Client: The target is a DUF1667 domain-containing protein from Clostridia, and the sequence may be only one domain of it.
Target sequence: MQTTKVTCVICPVGCEIEVDHELVNGVETVKEVRNNKCPRGLKYASAEVVNPERVLTSTVRINGGEFARIPVKSEKPVPKSSLFECMKQIRQITVTSPVKMGDVIIPNVAGTGINIIATHNG
The binder is a 64-residue minibinder.
Starting design: QRWDFVHKNSDGIKLYVNSDGYMYIELADGTREAVSSGKFNKETSDALVEIVNKYDLPDTEILN

Backbone model:
Amino acid sequence: MQTTKVTCVICPVGCEIEVDHELVNGVETVKEVRNNKCPRGLKYASAEVVNPERVLTSTVRINGGEFARIPVKSEKPVPKSSLFECMKQIRQITVTSPVKMGDVIIPNVAGTGINIIATHNG
Amino acid sequence: QRWDFVHKNSDGIKLYVNSDGYMYIELADGTREAVSSGKFNKETSDALVEIVNKYDLPDTEILN
Repeated sequence: MQTTKVTCVICPVGCEIEVDHELVNGVETVKEVRNNKCPRGLKYASAEVVNPERVLTSTVRINGGEFARIPVKSEKPVPKSSLFECMKQIRQITVTSPVKMGDVIIPNVAGTGINIIATHNG
Repeated sequence: QRWDFVHKNSDGIKLYVNSDGYMYIELADGTREAVSSGKFNKETSDALVEIVNKYDLPDTEILN
């Protein structure tokens, strides 16, 4: 049994939610959630413990325009366990100008089904 | 704020980012400047592209 504290970012209150969890047959299993003040906070905190996800923000190299690098982000949150492989693929990419904000730079990054997109024209 | 990544160099320049879109830069003298207050808009995008072209930030650390 392990207790993790998660600060809820879903509601304006910023609840400090406590999640009791343990591995059951290799799977993180939520046993109890305390101090959530809204239903969305319960779901948020449970998900953070079971399968944390992150919006990845990084940069890629670009040739042929006014910039050497442009910012990129994951279009949706990617699993935290995939972040290192995502960063590795992003580091290997060089794109050619022009690039528009919203363009897909890496489709299906690290096999996640999630795209890396440009956040600035380049 | 919980910070999920830092992009940094050996000169002490650090760009902190989280999944909610908050970003700030810490300069070599420890000065901190907000880059984003949680919105991906034109102002934030312009500031970020300036930072990543002014500073080479090759080292990335996953914080949380």
What does the site on the target look like?

Consultant: It mixes charge and grease. Target Arg54 carries positive charge, with Glu48 close by. Leu56, Leu83 and Met87 form a nonpolar patch, Thr57 and Ser58 a small polar strip, and Phe67, Pro71 and His120 a further surface. The binder covers the first areas mainly with its first strand and the last with its helix. All structures here are modelled, and any effect on binding I describe is a computed forecast, not a laboratory result.

Client: The starting design is the current lead, then. Do serine 19 to asparagine and serine 45 to lysine, made together, help or hurt?

Consultant: Hurt, and by a large margin, in the prediction. In the current lead, Ser19 sits in a loop against target Arg54 and Val55, and its side chain hydrogen-bonds to the backbone of Val55. Asn19 hardly meets either residue. Helix residue Ser45 leaves Thr119 and His120, and Lys45 lies against Met101 instead. Binder Arg2 and Asp4 also lose their salt bridges to Glu48 and Arg54. The larger side chains may disturb a close fit, but the pair can't be separated. The lead stays.

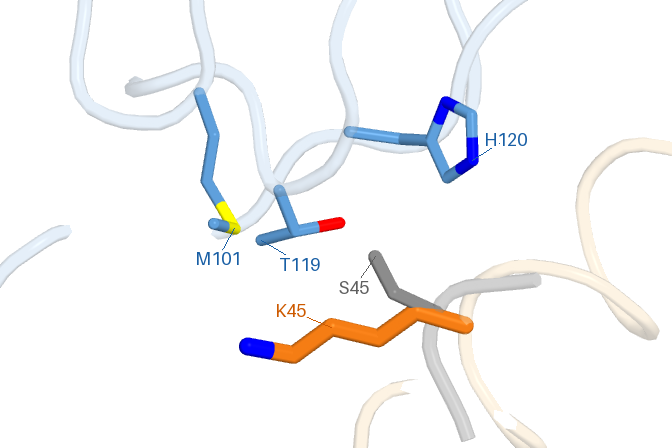
Serine 45 to lysine near target residues Met101, Thr119 and His120; the old side chain is gray, the new one orange and the target blue. These views use one predicted model apiece and draw its polar contacts as dashes; the text follows the consensus of the predictions, so the two can differ.

Client: What are phenylalanine 5 to isoleucine and isoleucine 62 to valine likely to do to binding?

Consultant: Likely diminish it, severely, as modelled. Phe5, on the first strand, covers target Arg54, Leu56, Leu83 and Met87; Ile62, on the last strand, touches Leu83. The variant has no reliable predicted placement, so there are no new contacts to read. Both mutations trim nonpolar bulk, which probably weakens the hold on this patch. The lead is unchanged.

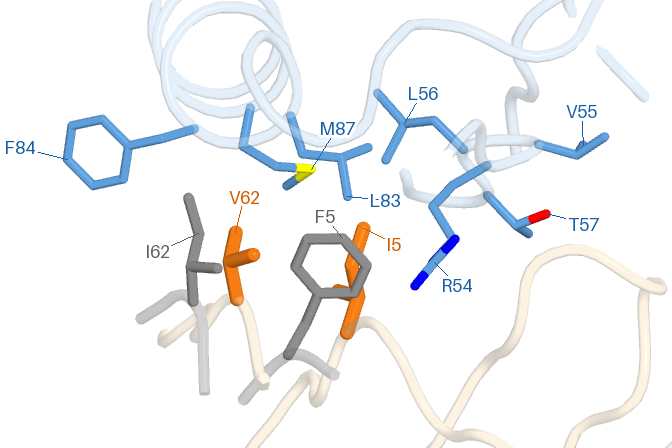
Phenylalanine 5 to isoleucine and isoleucine 62 to valine, with target residues including Arg54, Leu56, Leu83 and Met87.

Client: Do arginine 2 to tryptophan and valine 17 to asparagine make this binder a better binder?

Consultant: No, it's predicted to be no different. Arg2, in the leading loop, has a salt bridge with target Glu48 but sits near the like charge of Arg54. Trp2 gives up both and rests on Val9. Val17 packs against Thr57; Asn17 hydrogen-bonds to it instead. Phe5 shifts off Arg54 and Met87 towards Val55. Gains and losses seem to offset each other, so the lead remains.

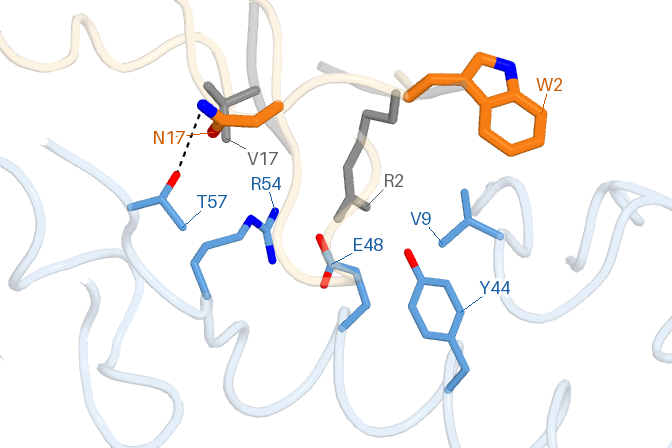
Arginine 2 to tryptophan and valine 17 to asparagine, with target residues Val9, Tyr44, Glu48, Arg54 and Thr57.

Client: How do phenylalanine 5 to lysine and leucine 48 to arginine look for binding?

Consultant: Poor; predicted binding deteriorates sharply. Phe5 is the side chain over Arg54 and the nonpolar patch, while Leu48, on the helix, packs against target Pro71. Again the model finds no dependable pose. Two positive charges replace two nonpolar side chains, and Lys5 would probably be unwelcome near Arg54. The variant is dropped.

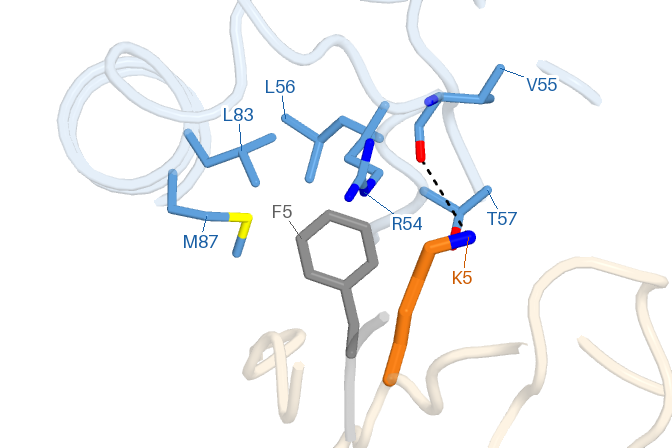
Phenylalanine 5 to lysine near target residues Arg54, Val55, Leu56, Thr57, Leu83 and Met87.

Client: Please excuse the basic question, but what do phenylalanine 5 to leucine and serine 19 to threonine do to affinity for the target?

Consultant: They reduce it greatly, by prediction. Leu5 is still nonpolar but lacks the aromatic ring that spans Arg54, Leu56, Leu83 and Met87. Thr19 keeps a hydroxyl but adds bulk beside Arg54 and Val55. Either change could matter; with no trustworthy pose, the two can't be told apart. The lead holds.

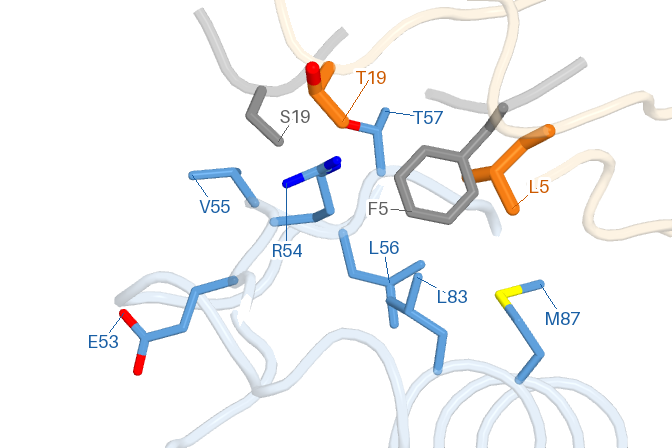
Phenylalanine 5 to leucine and serine 19 to threonine, with target residues including Arg54, Val55, Leu56 and Met87.

Client: Do aspartate 4 to serine and valine 49 to isoleucine help or hurt?

Consultant: Hurt, heavily, according to the model. Asp4, on the first strand, forms a salt bridge with target Arg54. Val49, on the helix, packs against Phe67, Pro71 and His120. The new complex can't be placed with confidence. Ser4 has no charge to offer Arg54, a plausible reason for the loss, though Ile49 came with it. The lead stays put.

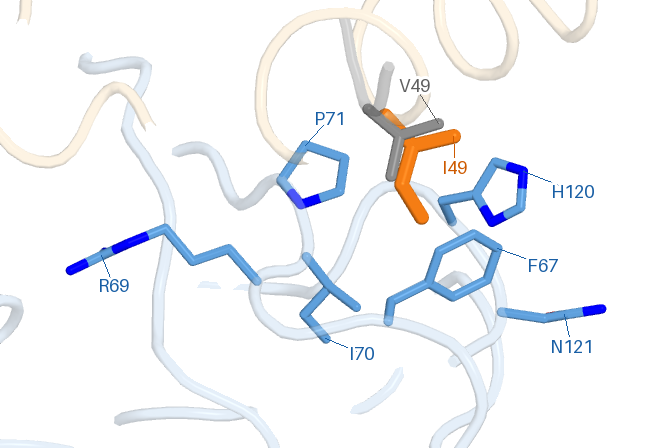
Valine 49 to isoleucine near target residues Phe67, Arg69, Ile70, Pro71, His120 and Asn121.

Client: What are serine 19 to tyrosine and methionine 23 to tyrosine likely to do to binding?

Consultant: Likely diminish it, on the prediction, though less drastically. Tyr19 only grazes target Val55, losing the contact with Arg54 and the hydrogen bond to Val55's backbone. Met23 had little more than a brush with Thr57, and Tyr23 has no lasting contact. Phe5 also comes away from Arg54 and Met87. A large ring at 19 probably crowds a spot that suits a small residue. The variant is set aside.

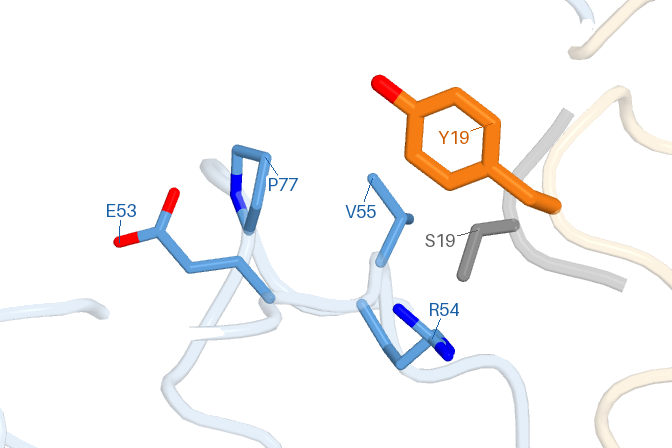
Serine 19 to tyrosine near target residues Glu53, Arg54, Val55 and Pro77.

Client: Do aspartate 20 to glutamate, valine 49 to alanine and proline 58 to aspartate make this binder a better binder?

Consultant: Yes, the prediction says so, and this variant becomes the current lead. In a loop, Asp20 scarcely met target Val9; the longer Glu20 packs against it. Ala49 keeps Pro71 and His120 but lets go of Phe67. Pro58, on the last strand, had no steady contact, whereas Asp58 lies against Arg69, where opposite charges may help. His7 now hydrogen-bonds to Thr57's side chain instead of its backbone. No single mutation can claim the gain.

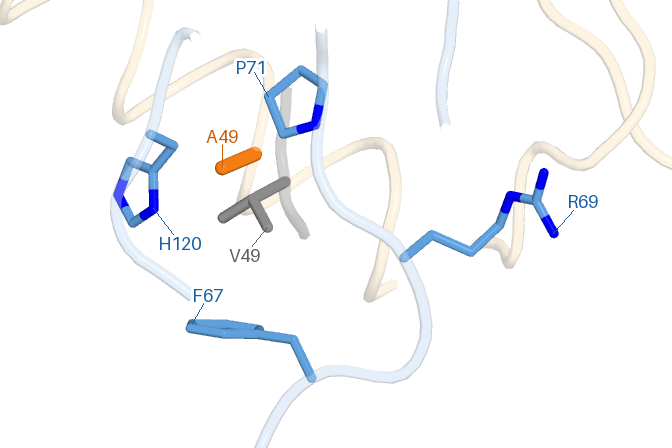
Valine 49 to alanine near target residues Phe67, Arg69, Pro71 and His120.

Client: On that new lead, how do arginine 2 to asparagine, leucine 48 to phenylalanine and leucine 57 to phenylalanine look for binding?

Consultant: Poor; binding is predicted to deteriorate. Arg2 was hydrogen-bonded to target Tyr44 and salt-bridged to Glu48; Asn2 has no steady contact. Phe48 holds Pro71 and adds Thr57. Residue 57, in a loop, keeps its backbone hydrogen bond to Thr59 and gains one to Arg69. Elsewhere, His7 leaves Ser58, Glu20 leaves Val9, and Ser45 loses its hydrogen bond to Thr119's backbone. The contacts don't show which mutation is to blame. The lead doesn't change.

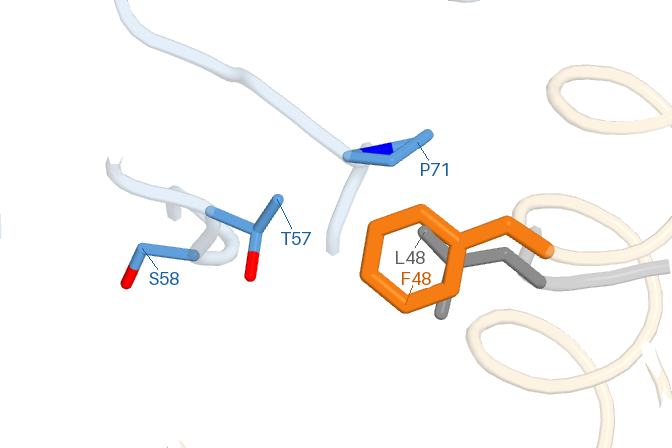
Leucine 48 to phenylalanine near target residues Thr57, Ser58 and Pro71.

Client: Please excuse another basic question, but what do histidine 7 to isoleucine and leucine 48 to methionine do to affinity for the target?

Consultant: Raise it, in the prediction, making this the current lead. On the first strand, Ile7 still packs against target Thr57 and Ser58, without His7's hydrogen bond to Thr57. Met48 keeps Pro71 and reaches Thr57 too. Binder Thr60 gains Ser58, while Phe40 loses Thr57. The long, flexible methionine may account for some of the benefit, but the two mutations arrive together.

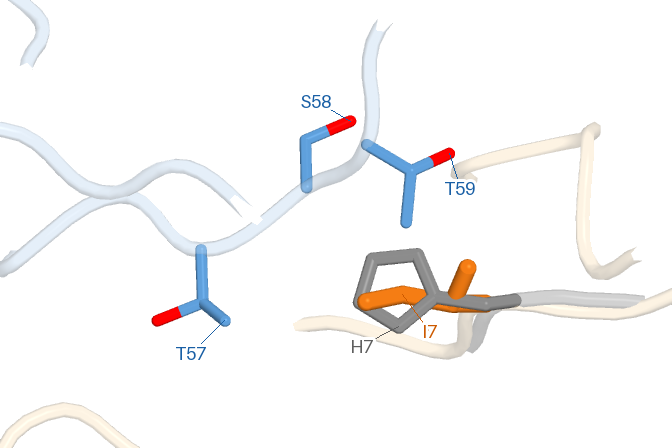
Histidine 7 to isoleucine near target residues Thr57, Ser58 and Thr59.

Client: Do lysine 8 to threonine and serine 45 to aspartate help or hurt?

Consultant: Neither, as far as the model can tell. Residue 8, on the first strand, has no steady target contact before or after. Asp45 packs against target Thr119 just as Ser45 does. Asn53 loses its hydrogen bond to Arg69's backbone, with no visible cost. The lead is kept.

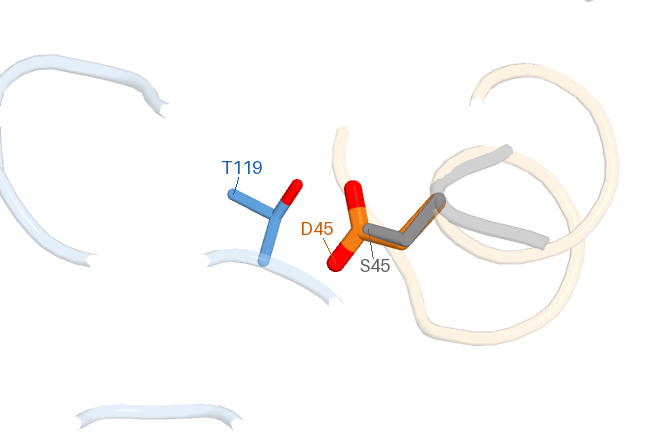
Serine 45 to aspartate near target residue Thr119.

Client: What are arginine 2 to lysine and alanine 49 to histidine likely to do to binding?

Consultant: Likely nothing, by prediction. Lys2 keeps the positive charge but loses the contacts with target Tyr44 and Glu48. His49 holds Pro71 and His120 and regains Phe67, perhaps because it is larger than alanine. Asn53 gains Arg69 as Asp58 leaves it. The lead carries on.

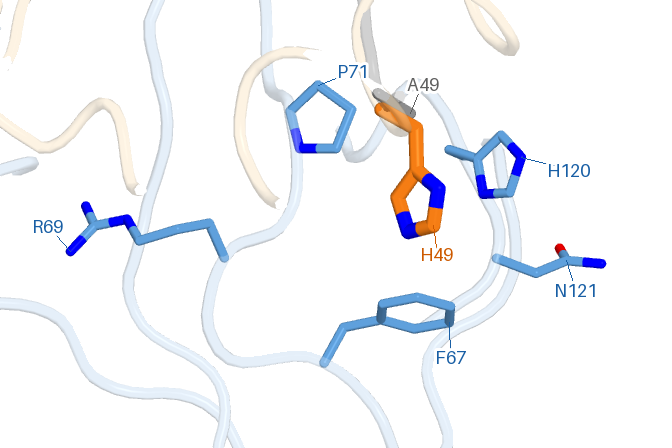
Alanine 49 to histidine near target residues Phe67, Arg69, Pro71, His120 and Asn121.

Client: Do isoleucine 7 to phenylalanine and glutamate 20 to tyrosine make this binder a better binder?

Consultant: No, it's no different in the prediction. Phe7 meets target Thr57 and Ser58 as Ile7 does, and Tyr20 adds Ile10 to Val9. Phe5 trades Arg54 for Met87, Asp58 leaves Arg69, and Leu57 loses its backbone hydrogen bond to Thr59. The extra aromatic surface seems to be balanced by those losses. The lead stands.

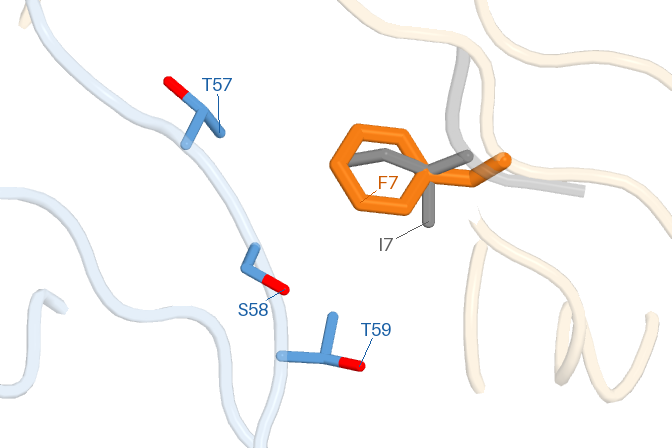
Isoleucine 7 to phenylalanine near target residues Thr57, Ser58 and Thr59.

Client: How do glutamate 20 to lysine and asparagine 41 to serine look for binding?

Consultant: Unremarkable, with predicted binding unchanged. Lys20 packs against target Val9 just as Glu20 does. Val9 is uncharged, which may be why reversing the charge matters little. Residue 41, in a loop, has no steady contact either way. The lead is still the same.

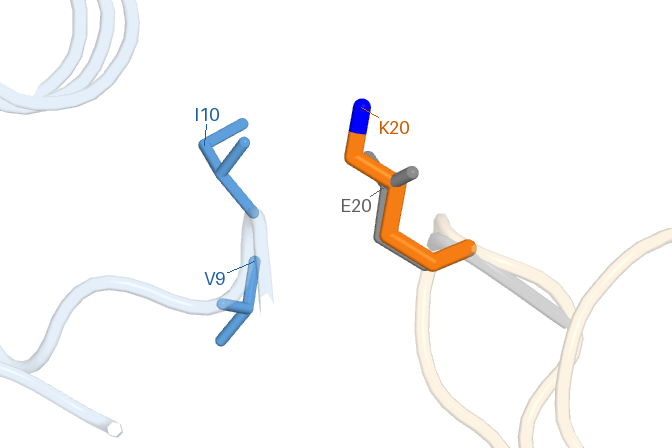
Glutamate 20 to lysine near target residues Val9 and Ile10.

Client: Please excuse the basic question, but what do glutamate 20 to aspartate and alanine 49 to isoleucine do to affinity for the target?

Consultant: Leave it alone, the model suggests. The shorter Asp20 loses target Val9, while the bulkier Ile49 recovers Phe67 and keeps Pro71 and His120. Ser19 comes off Arg54, but Asp56 forms a salt bridge with Arg69. These changes may cancel out. The lead is retained.

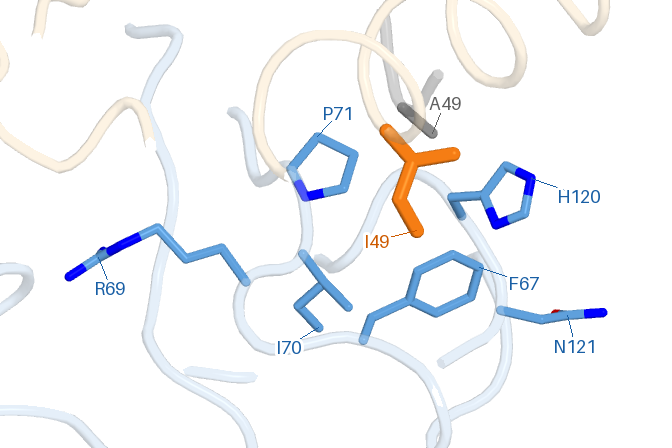
Alanine 49 to isoleucine near target residues including Phe67, Ile70, Pro71 and His120.

Client: Do glutamine 1 to isoleucine and asparagine 53 to isoleucine help or hurt?

Consultant: Neither, in the prediction. Residue 1 has no steady target contact in either form. On the helix, Ile53 stays against target Phe67 but can't keep Asn53's side-chain hydrogen bond to Arg69's backbone. That bond seems dispensable. The lead is unaltered.

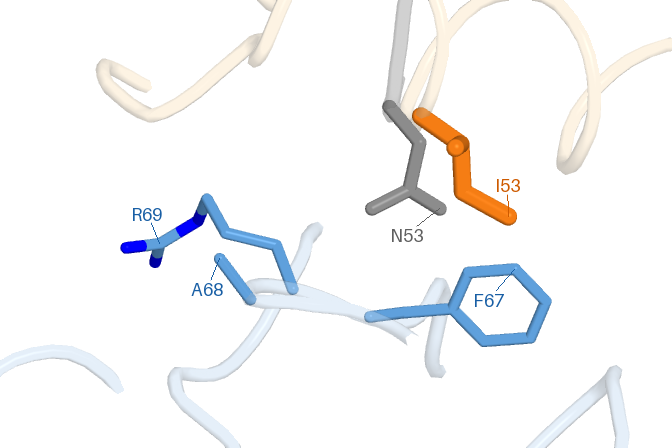
Asparagine 53 to isoleucine near target residues Phe67, Ala68 and Arg69.

Client: What are tryptophan 3 to tyrosine and serine 45 to aspartate likely to do to binding?

Consultant: Likely enhance it, the model predicts, and this variant takes over as the current lead. The contacts don't explain why. Residue 3, in the leading loop, has no steady target contact as Trp or Tyr, and Asp45 packs against target Thr119 as Ser45 did. Glu20 gains Ile10, but Phe40 leaves Lys73 and Asn53 loses its hydrogen bond to Arg69's backbone. Asp45 made no difference alongside threonine 8, so Tyr3 may contribute, but it was never tried alone.

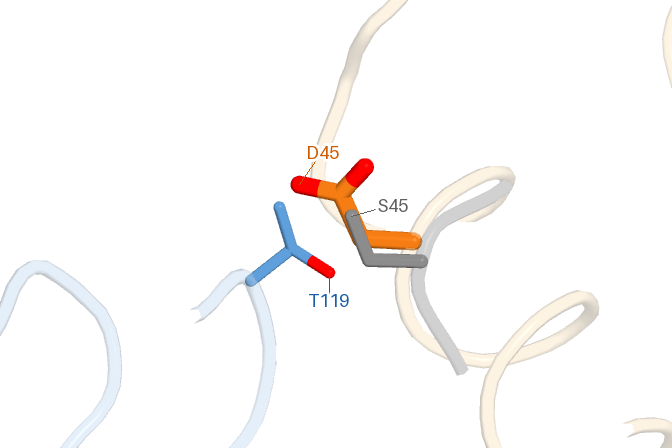
Serine 45 to aspartate near target residue Thr119.

Client: Which design finishes best?

Consultant: That last variant, predicted to bind far better than the starting design.
Final design: QRYDFVIKNSDGIKLYVNSEGYMYIELADGTREAVSSGKFNKETDDAMAEIVNKYDLDDTEILN

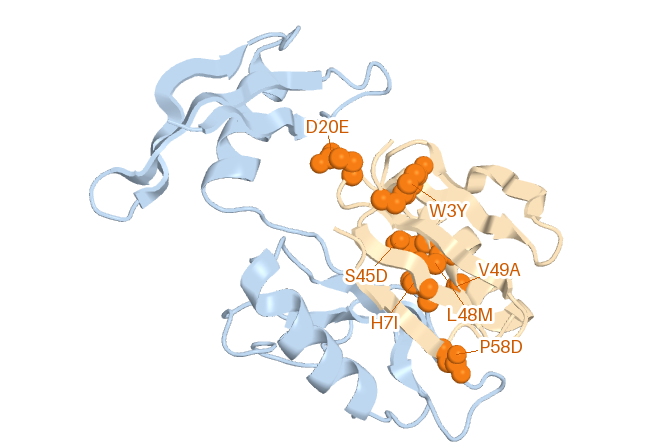
The whole final complex, target pale blue and binder pale orange, with side chains that differ from the start as orange spheres.

Client: So what does this target want from a binder?

Consultant: The predictions favor an aromatic Phe5 over target Arg54, Leu56 and Leu83: isoleucine, leucine and lysine there all came with large losses, though always beside a second mutation. They favor Asp4 to pair with Arg54, on the evidence of one paired trial. Position 19 looks best as a small serine against Arg54 and Val55; asparagine, threonine and tyrosine all appeared in weaker variants, again never alone.

On the helix, position 48 suits a flexible nonpolar side chain, such as methionine, against Thr57 and Pro71. Arginine and phenylalanine there featured only in losing combinations. Position 49 can be small: alanine is in the final design, and histidine or isoleucine changed little in its place. Position 7 accepts isoleucine or phenylalanine beside Thr57 and Ser58.

Other positions are more forgiving. Position 20 tolerates either charge or a tyrosine near Val9, and Arg2 can become tryptophan or lysine without a predicted penalty. Aspartate is acceptable at 45 and, near Arg69, at 58. What to avoid, then, is shrinking or charging position 5, enlarging position 19, or removing the negative charge at position 4. Since mutations were always combined, each of these lessons is a strong hint, not proof.